User: The target is an anti-anti-sigma regulatory factor: MIVHHDSDNDCLTLQLGERFDFSIHREFHDACLRDGVARSYVIDFSEVNSMDSSALGMLLLLREHAGADKADIRIVNAGAELRGTLRVAGFDKLFVLH

The starting binder is an antibody Fv: VH: QVQLKESGPGLVQPSQTLSLTCTVSGFSSTVYIDNWVRQATGRGLEWMGGVLAAGQAFYNSALKSRLTITRDTSKSQVFLKMHSLQSEDTATYYCAREELSFETFVWGFDAWGQGTTVTVSS VL: DIQMTQSPASLSASLGETVTIECRASEDISYELAWYQQKPGKSPQLLIYNANNLLTGVPSRFSGSGSGTQYSLKINSLQSEDVASYFCQHVNILQTTFGGGTKLELK

Predicted complex (target, then binder):
């Protein structure tokens, strides 16, 4: 996972690797909490091949950290299958799916 | 510690609508999913559905056509409404919470109500 | 939907024995598995999460193992308080599934 923080806009970008699953929960946690609460988040799915239920839980935990209903979290570059999973979960109502 | 308690009618007639309430006390401050699970006497556990803290609900595909799960966050309550009851719906109904946190990442229903028995009989 | 097949359906064992309960998923569930104990007349209680992690307060004689589609719950040195039904679960936020259960009794 590659983490980039744009300090001028206070935007934290998490570029995920091939597996978005429980194995990265510690890295994901540390990235999300390192510098407190960012103004916005971008979660880049361009390299993601697989995602489990733990990944959905990690996104929900990030949303709570980022202010719940006030959170600005954008999910970008997800393939059609993963976008479908996120939409079935109703995550299009909790996150901005691009 | 979070505590859950189910309430509702113990006896209902076939074709009626079941309405159950799960009252939650002792809040944790984490992300959570509240679930309904039922168990017919001498049978296994059947997950019925769940609802996020934010209100998104998910359903067992076998029950989805007649089941609605909602919540009222201001009252710390979760609701189950199930239409078109039949004798096969006679069961003990549990509510259960799955709490998520970055620290533990416990994946499972770690808090359960005591259950409420519903009999569907004429 | 993922199906969970649990075996055996019932099991009798003596105090101090080691017992194993099996749980098979219809497809790879990648450790998204929990185990529950339900004593007679009581609500289920979580024992094990993520296939092999004991919940705090669960006796160390319980252990979970497995991967992919095959998982096991093991009880070493069976105690009288372990008389219960045991359930596995594929844990999934969108669509979770329980196994059929295993009733454990003393001989």
């Amino acid at each position: 996972m590659i983490v980039h923080h744009d300090s001028d806009n206070d935007c934290l970008t998490l570029q995920l690797g091939e597996r978005f699953d429980f194995s990265i929960h510690r890295e994901f946690h540390d990235a999300c909490l390192r510098d407190g609460v960012a103004r916005s988040y971008v979660i880049d799915f361009s390299e993601v091949n697989s995602m489990d239920s733990s990944a959905l839980g990690m996104l929900l935990l990030l949303r709570e950290h980022a202010g719940a209903d006030k959170a600005d979290i954008r999910i970008v570059n997800a393939g059609a299958e993963l976008r479908g999973t996120l939409r079935v979960a109703g995550f299009d109502k909790l996150f901005v799916l691009h | 510690q979070v505590q859950l308690k189910e309430s509702g009618p113990g006896l209902v007639q076939p074709s009626q609508t079941l309405s159950l309430t799960c009252t939650v006390s002792g809040f944790s401050s984490t992300v959570y999913i509240d679930n309904w699970v039922r168990q017919a006497t001498g049978r296994g556990l059947e997950w019925m559905g769940g609802v996020l803290a934010a209100g998104q609900a998910f359903y067992n595909s076998a029950l989805k056509s007649r089941l609605t799960i909602t919540r009222d966050t201001s009252k710390s309550q979760v609701f189950l409404k199930m239409h078109s009851l039949q004798s096969e719906d006679t069961a003990t109904y549990y509510c259960a919470r799955e709490e998520l946190s970055f620290e533990t990442f416990v994946w499972g229903f770690d808090a359960w109500g005591q259950g409420t028995t519903v009999t569907v009989s004429s | 939907d993922i199906q969970m097949t649990q075996s055996p359906a019932s099991l009798s064992a003596s105090l101090g024995e080691t017992v194993t309960i099996e749980c098979r998923a219809s497809e790879d569930i990648s450790y998204e598995l929990a185990w529950y104990q339900q004593k007679p007349g009581k609500s289920p209680q979580l024992l094990i999460y993520n296939a092999n992690n004991l919940l705090t307060g669960v006796p160390s004689r319980f252990s979970g193992s497995g991967s992919g589609t095959q998982y096991s719950l093991k009880i070493n040195s069976l105690q009288s308080e372990d008389v219960a039904s045991y359930f596995c679960q594929h844990v999934n936020i969108l669509q979770t599934t329980f196994g059929g259960g295993t009733k454990l009794e003393l001989k």

Where does it sit?

Expert: On a largely helical face, with Leu56, Leu60 and Leu61 flanked by Phe22, Phe28, Asp52, Glu64 and Ala89. Binder residues carry HC (heavy chain) or LC (light chain), numbered sequentially along each chain; unlabelled residues are the target's. All structures and outcomes here are computed, and none is measured. Each design is compared with the incumbent, the best so far.

User: HC Val31 touches Leu60, Leu61 and Glu64, HC Ser101 grazes Leu61, and HC Phe102 meets Phe28, His29 and Leu61. Would HC p.Val31Ala + p.Ser101Asn + p.Phe102Tyr strengthen the grip?

Expert: No, the predicted grip weakens. HC Ala31 keeps only Leu60. HC Tyr102 leaves Phe28 and His29 and hydrogen-bonds to the backbone of Leu61 and His65, apparently too little compensation for the lost packing.

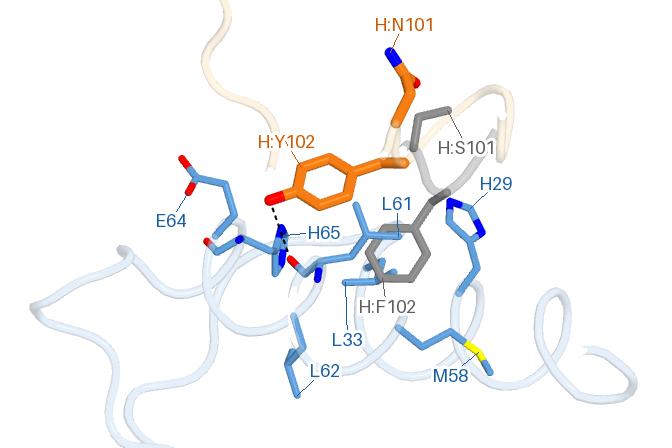
HC p.Phe102Tyr + p.Ser101Asn near His29, Leu61 and His65, with old side chains gray, new ones orange and target residues blue. The close-ups each come from a single predicted structure, whose polar contacts are dashed; only those that persist from model to model count as bonds in the text.

User: LC Asn92 brushes Ser53, and LC Leu94 contacts Leu56 and Ala89. Describe the affinity change from HC p.Val31Ile + LC p.Asn92Gly + LC p.Leu94Pro.

Expert: Predicted affinity falls. HC Ile31 keeps valine's partners, but LC Pro94 reaches only Val88, so lost hydrophobic cover on Leu56 may contribute.

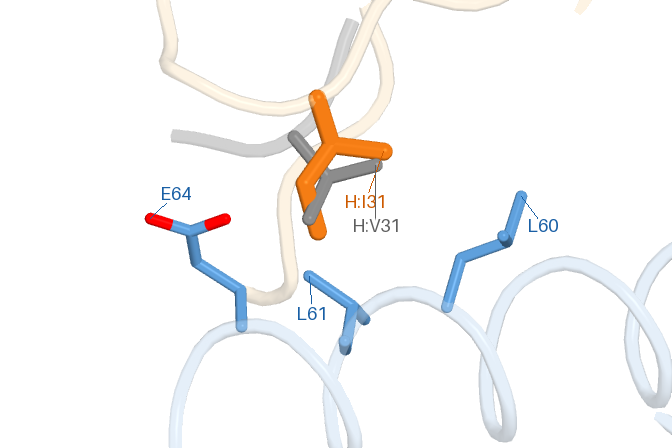
HC p.Val31Ile beside Leu60, Leu61 and Glu64.

User: HC Thr30, in CDR-H1, has no steady contact. Does HC p.Thr30Lys leave binding unchanged?

Expert: No, predicted binding goes up, making this the incumbent. The lysine lies against Glu64, where its length and positive charge probably suit the acidic side chain.

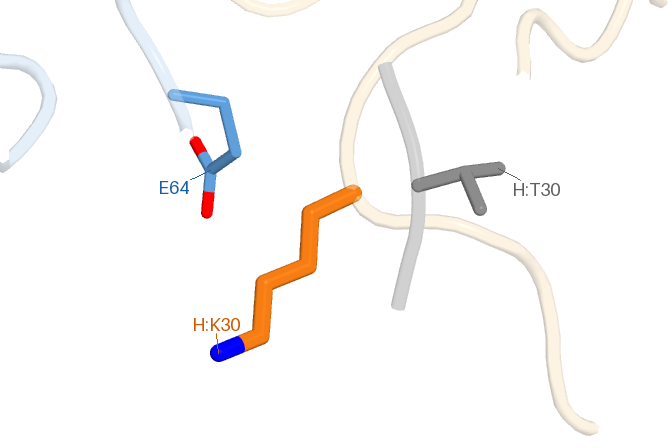
HC p.Thr30Lys beside Glu64.

User: HC Gln56 touches Gly90 and Leu94; HC Phe105, Phe22, His25 and Met58; HC Trp107, Phe22 and Gly57. Which way does HC p.Gln56Tyr + p.Phe105Leu + p.Trp107Phe push binding?

Expert: Downward, in the prediction. HC Tyr56 adds Lys93 and HC Leu105 adds Gly57, but HC Phe107 loses steady contact, which may outweigh those gains.

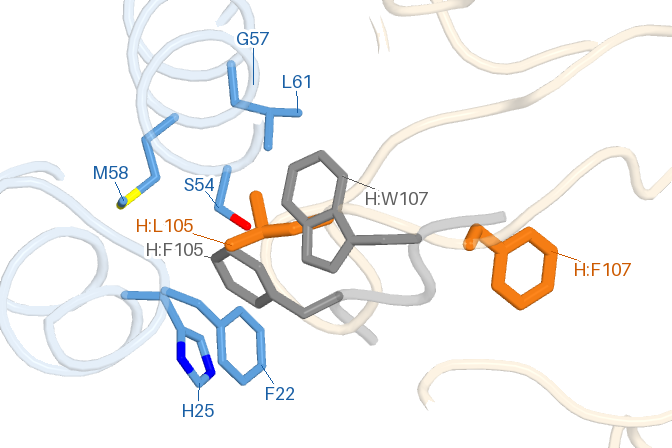
HC p.Phe105Leu + p.Trp107Phe near Phe22, His25 and Gly57.

User: HC Lys30 rests on Glu64, while LC Asn53 has no steady partner. Is my colleague right that HC p.Lys30Thr + LC p.Asn53Lys binds more poorly?

Expert: Yes, the prediction agrees. HC Thr30 hydrogen-bonds to Glu64, and LC Lys53 finds no partner. This fits a preference for positive charge beside Glu64.

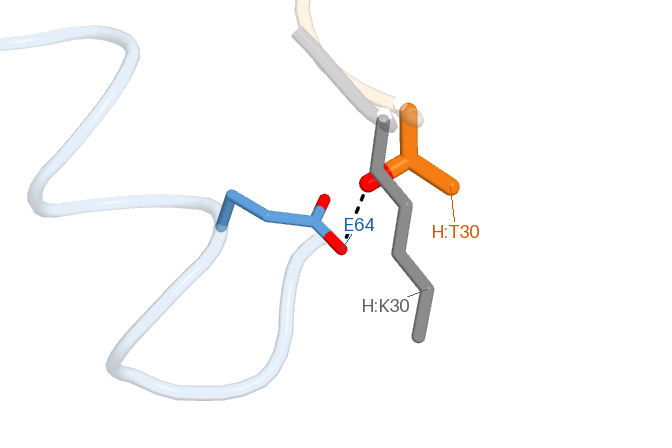
HC p.Lys30Thr beside Glu64.

User: HC Leu100 contacts Gly57 and Leu61, HC Ser101 skims Leu61, and LC Leu94 meets Leu56 and Ala89. Would HC p.Leu100Pro + HC p.Ser101Tyr + LC p.Leu94Val tighten the grip?

Expert: No, the modelled grip is far weaker. The binder shifts: HC Tyr101 reaches His29 and Leu33, HC Phe102 leaves Phe28 and Leu61, and LC Val94 hardly reaches the target. Proline may distort CDR-H3, though no substitution is isolated.

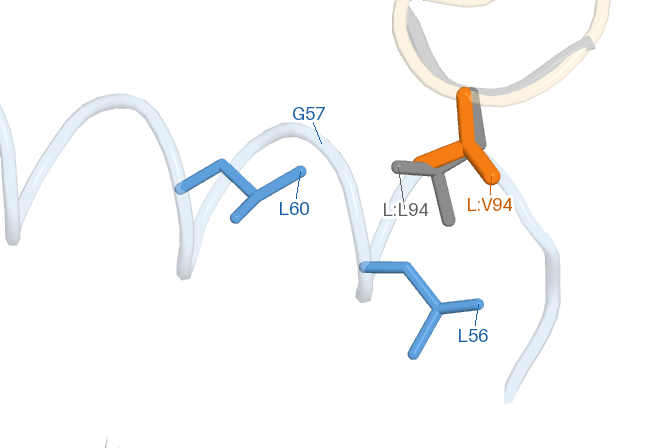
LC p.Leu94Val near Leu56, Gly57 and Leu60, with the old binder laid onto the new pose.

User: With HC Leu100 on Gly57 and Leu61, and LC Asn92 on Ser53, what does HC p.Leu100Phe + LC p.Asn92Lys do to affinity?

Expert: Predicted affinity falls. Both keep their partners, but HC Leu52 loses Leu60, HC Gln56 loses Leu94, and LC Leu94 trades Leu56 for Val88. The added bulk may unsettle packing elsewhere.

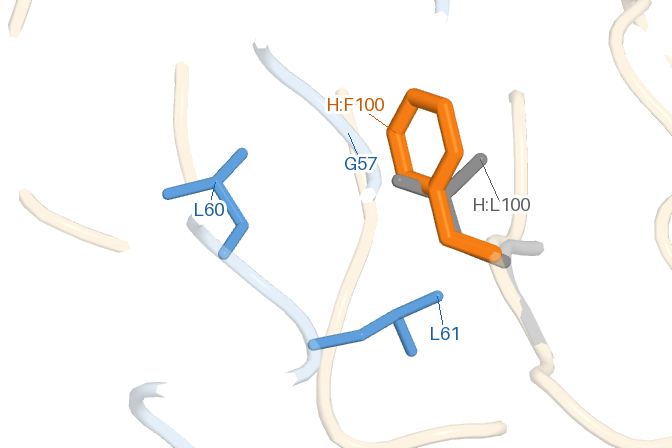
HC p.Leu100Phe near Gly57, Leu60 and Leu61.

User: HC Val31 sits against Leu60, Leu61 and Glu64. Does HC p.Val31Pro leave binding unchanged?

Expert: No, predicted binding drops sharply. Proline loses Leu60, and neighboring HC Lys30 leaves Glu64. Its constrained backbone probably reshapes CDR-H1, spoiling both positions.

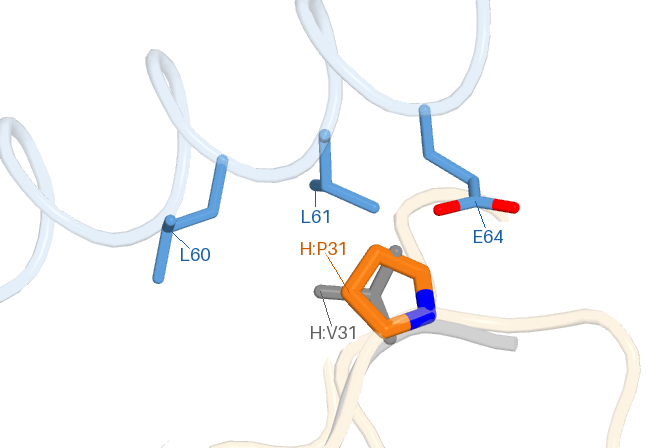
HC p.Val31Pro beside Leu60, Leu61 and Glu64.

User: HC Phe58 covers Ala89, and HC Phe102 touches Phe28, His29, Leu61 and Leu62. Where does HC p.Phe58Thr + p.Phe102Glu push binding?

Expert: Downward, by prediction. HC Thr58 has no steady contact, and HC Glu102 touches only Leu33. A small polar group and a carboxylate are likely poor replacements for rings on these hydrophobic patches.

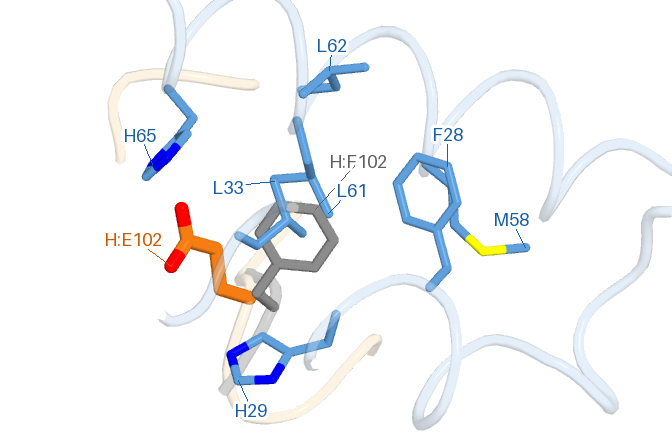
HC p.Phe102Glu near Phe28, Leu33 and Leu61.

User: HC Ala54 grazes Arg63 and Leu94, HC Trp107 touches Phe22 and Gly57, and LC Asn53 is unengaged. Does HC p.Ala54Pro + HC p.Trp107Gln + LC p.Asn53Tyr bind more poorly, as my colleague thinks?

Expert: No, it is predicted to bind more strongly and becomes the incumbent. HC Pro54 settles against Lys93 and Leu94, HC Gln107 retains Phe22, and LC Tyr53 joins it there. New packing at both edges may explain the gain, but the credit cannot be divided.

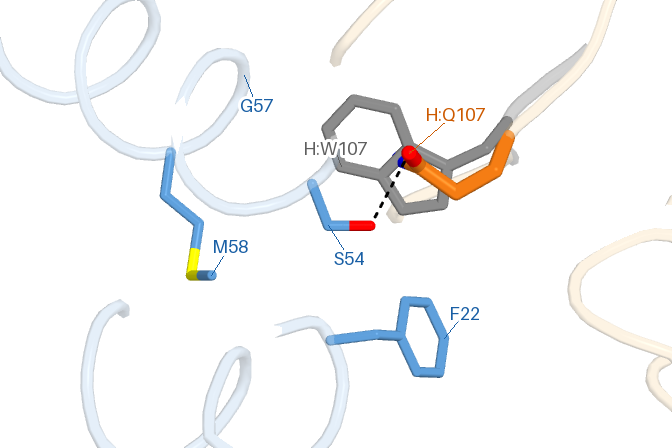
HC p.Trp107Gln near Phe22, Ser54 and Gly57.

User: HC Phe58 now covers Val88 and Ala89, HC Leu100 touches Leu61, and LC Asn92 touches Ser53. Would HC p.Phe58Gly + HC p.Leu100Ser + LC p.Asn92Gln strengthen the grip?

Expert: No, the computed grip loosens. HC Gly58 loses both partners, HC Ser100 offers Leu61 less nonpolar surface, and HC Phe102 slips off Phe28 and Leu62. Reduced hydrophobic packing is a plausible cause.

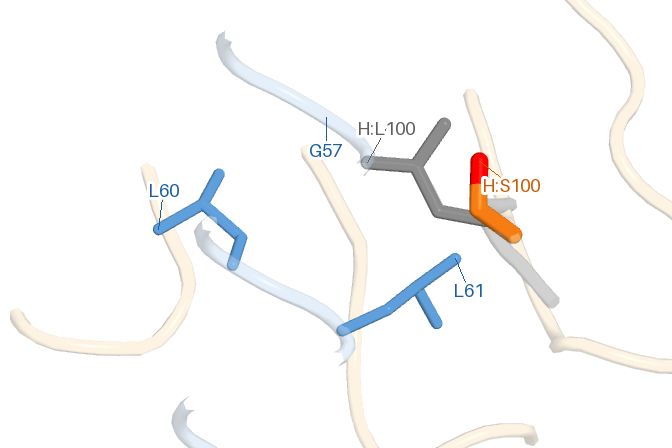
HC p.Leu100Ser near Gly57, Leu60 and Leu61.

User: LC Ile93 touches Leu56, and its backbone hydrogen-bonds to Ser53. Describe the affinity change from LC p.Ile93Phe.

Expert: Predicted affinity holds steady, so the incumbent stays. The ring keeps Leu56 and adds Gly57, and the backbone bond survives. LC Leu94 loses Leu56, perhaps cancelling the gain.

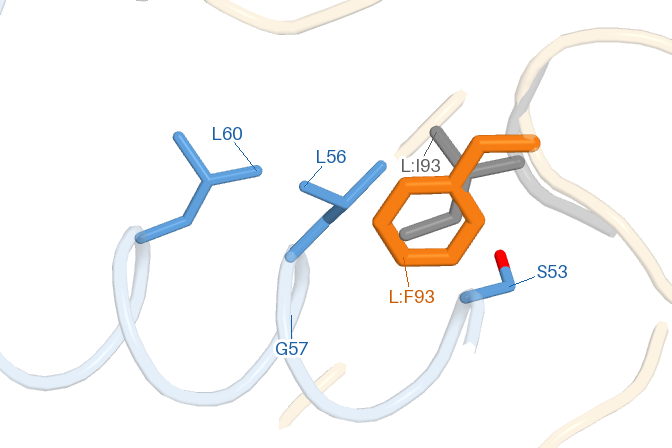
LC p.Ile93Phe near Ser53, Leu56 and Gly57.

User: HC Phe102 lies among Phe28, His29, Cys32, Leu61 and Leu62. Does HC p.Phe102Trp leave binding unchanged?

Expert: Yes, predicted binding is about the same. Tryptophan trades Cys32 for Leu33 and keeps the rest, suggesting room for a larger ring without much reward.

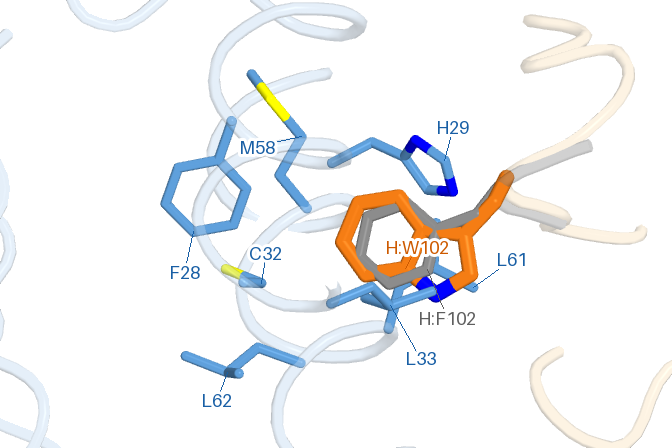
HC p.Phe102Trp among Phe28, His29, Leu33 and Leu61.

User: LC Gln95 makes no steady contact. In which direction does LC p.Gln95Ala push binding?

Expert: Nowhere much; the prediction stays put. Alanine makes no contact either, so this side chain probably matters little.

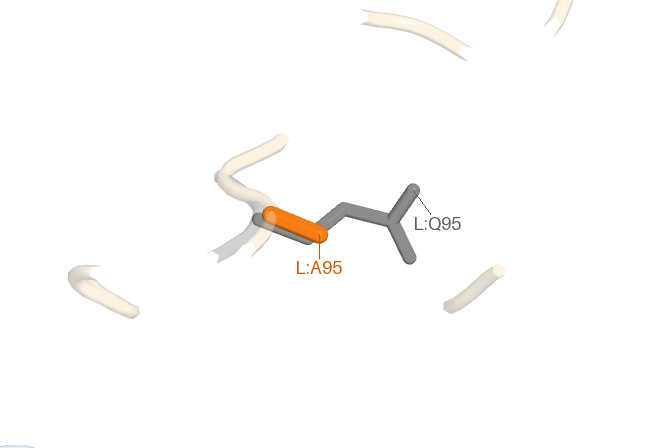
LC p.Gln95Ala, with no target residue close enough to draw.

User: HC Phe58 rests on Val88 and Ala89. My colleague expects HC p.Phe58Leu to bind more poorly. Is that so?

Expert: No, predicted binding is comparable. Leucine keeps Val88, while HC Gln56 picks up Ala89 and hydrogen-bonds to Lys93. A sizeable aliphatic side chain seems sufficient.

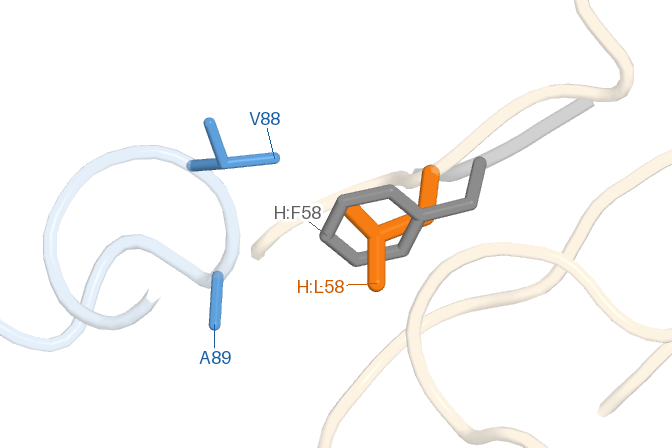
HC p.Phe58Leu beside Val88 and Ala89.

User: HC Ser28 has no steady partner. Would HC p.Ser28Gly strengthen the grip?

Expert: No, modelled binding stays roughly where it was. Glycine also stays off the target, which probably explains the tolerance.

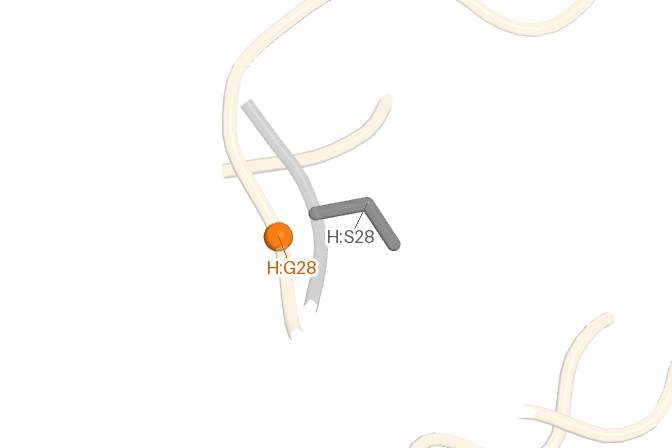
HC p.Ser28Gly, with no target residue near enough to show.

User: HC Leu100 touches Leu61, HC Ser101 grazes it, and HC Phe102 occupies the patch around Phe28. How does HC p.Leu100Phe + p.Ser101Thr + p.Phe102Met change affinity?

Expert: Predicted affinity falls. HC Phe100 adds Gly57, but HC Met102 leaves Phe28, Leu61 and Leu62, touching His29, Leu33 and His65. A flexible chain may fill that patch less well than a ring. LC Ile93 also loses its bond to Ser53.

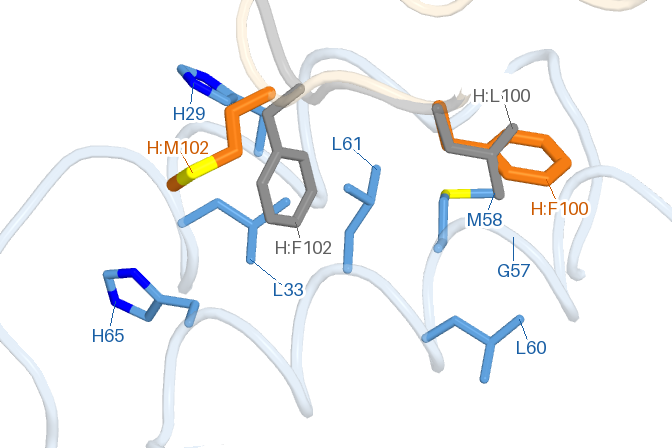
HC p.Phe102Met + p.Leu100Phe near His29, Leu33, Gly57 and Leu61.

User: HC Glu98 has no steady contact, while LC Ile93 meets Leu56 and bonds to Ser53. Does HC p.Glu98Ile + LC p.Ile93Phe leave binding unchanged?

Expert: No, predicted binding goes up, and both substitutions are kept. LC Phe93 lies against Ser53, Leu56 and Gly57 without the backbone bond. It was neutral alone, which points to HC Ile98 or the pairing. The contacts do not explain why, since HC Ile98 makes none.

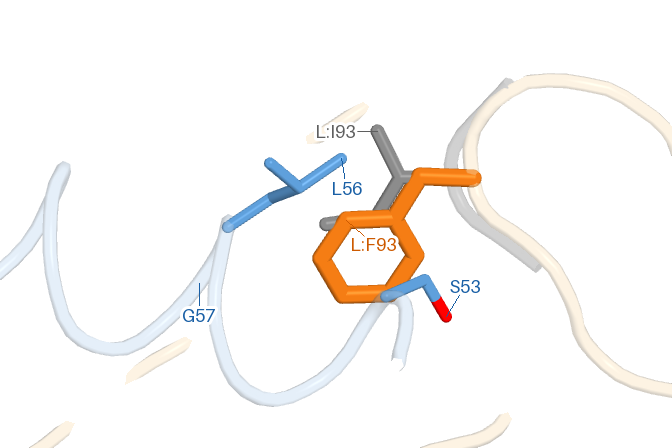
LC p.Ile93Phe against Ser53, Leu56 and Gly57.

User: Which design is best overall?

Expert: That one, predicted to bind far better than the start, with a confidently modelled interface. It carries HC p.Thr30Lys + p.Ala54Pro + p.Glu98Ile + p.Trp107Gln and LC p.Asn53Tyr + p.Ile93Phe.

Its sequence is: VH: QVQLKESGPGLVQPSQTLSLTCTVSGFSSKVYIDNWVRQATGRGLEWMGGVLAPGQAFYNSALKSRLTITRDTSKSQVFLKMHSLQSEDTATYYCARIELSFETFVQGFDAWGQGTTVTVSS VL: DIQMTQSPASLSASLGETVTIECRASEDISYELAWYQQKPGKSPQLLIYNANYLLTGVPSRFSGSGSGTQYSLKINSLQSEDVASYFCQHVNFLQTTFGGGTKLELK

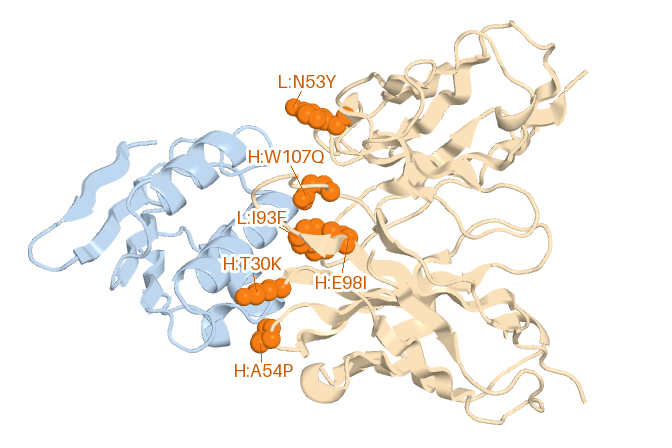
The final complex, target pale blue and binder pale orange, with side chains that differ from the start as orange spheres.

User: What does this target want from a binder?

Expert: The predictions favor broad hydrophobic packing with a positive charge at the edge. That means phenylalanine or tryptophan at HC 102 against Phe28 and Leu61, HC Val31 over Leu60, and HC Lys30 beside Glu64. HC 58 takes phenylalanine or leucine against Val88. The best design also retains HC Leu100 on Leu61, HC Phe105 on Phe22 and Met58, and LC Leu94 on Leu56.

HC Pro54 near Leu94 is favored as a set with HC Gln107 and LC Tyr53 around Phe22, and HC Ile98 is favored alongside LC Phe93.

The clearest thing to avoid is proline at HC 31. On weaker evidence from combined substitutions, the predictions also disfavor tyrosine, glutamate or methionine at HC 102, small residues at HC 58, and replacing HC Leu100 or LC Leu94.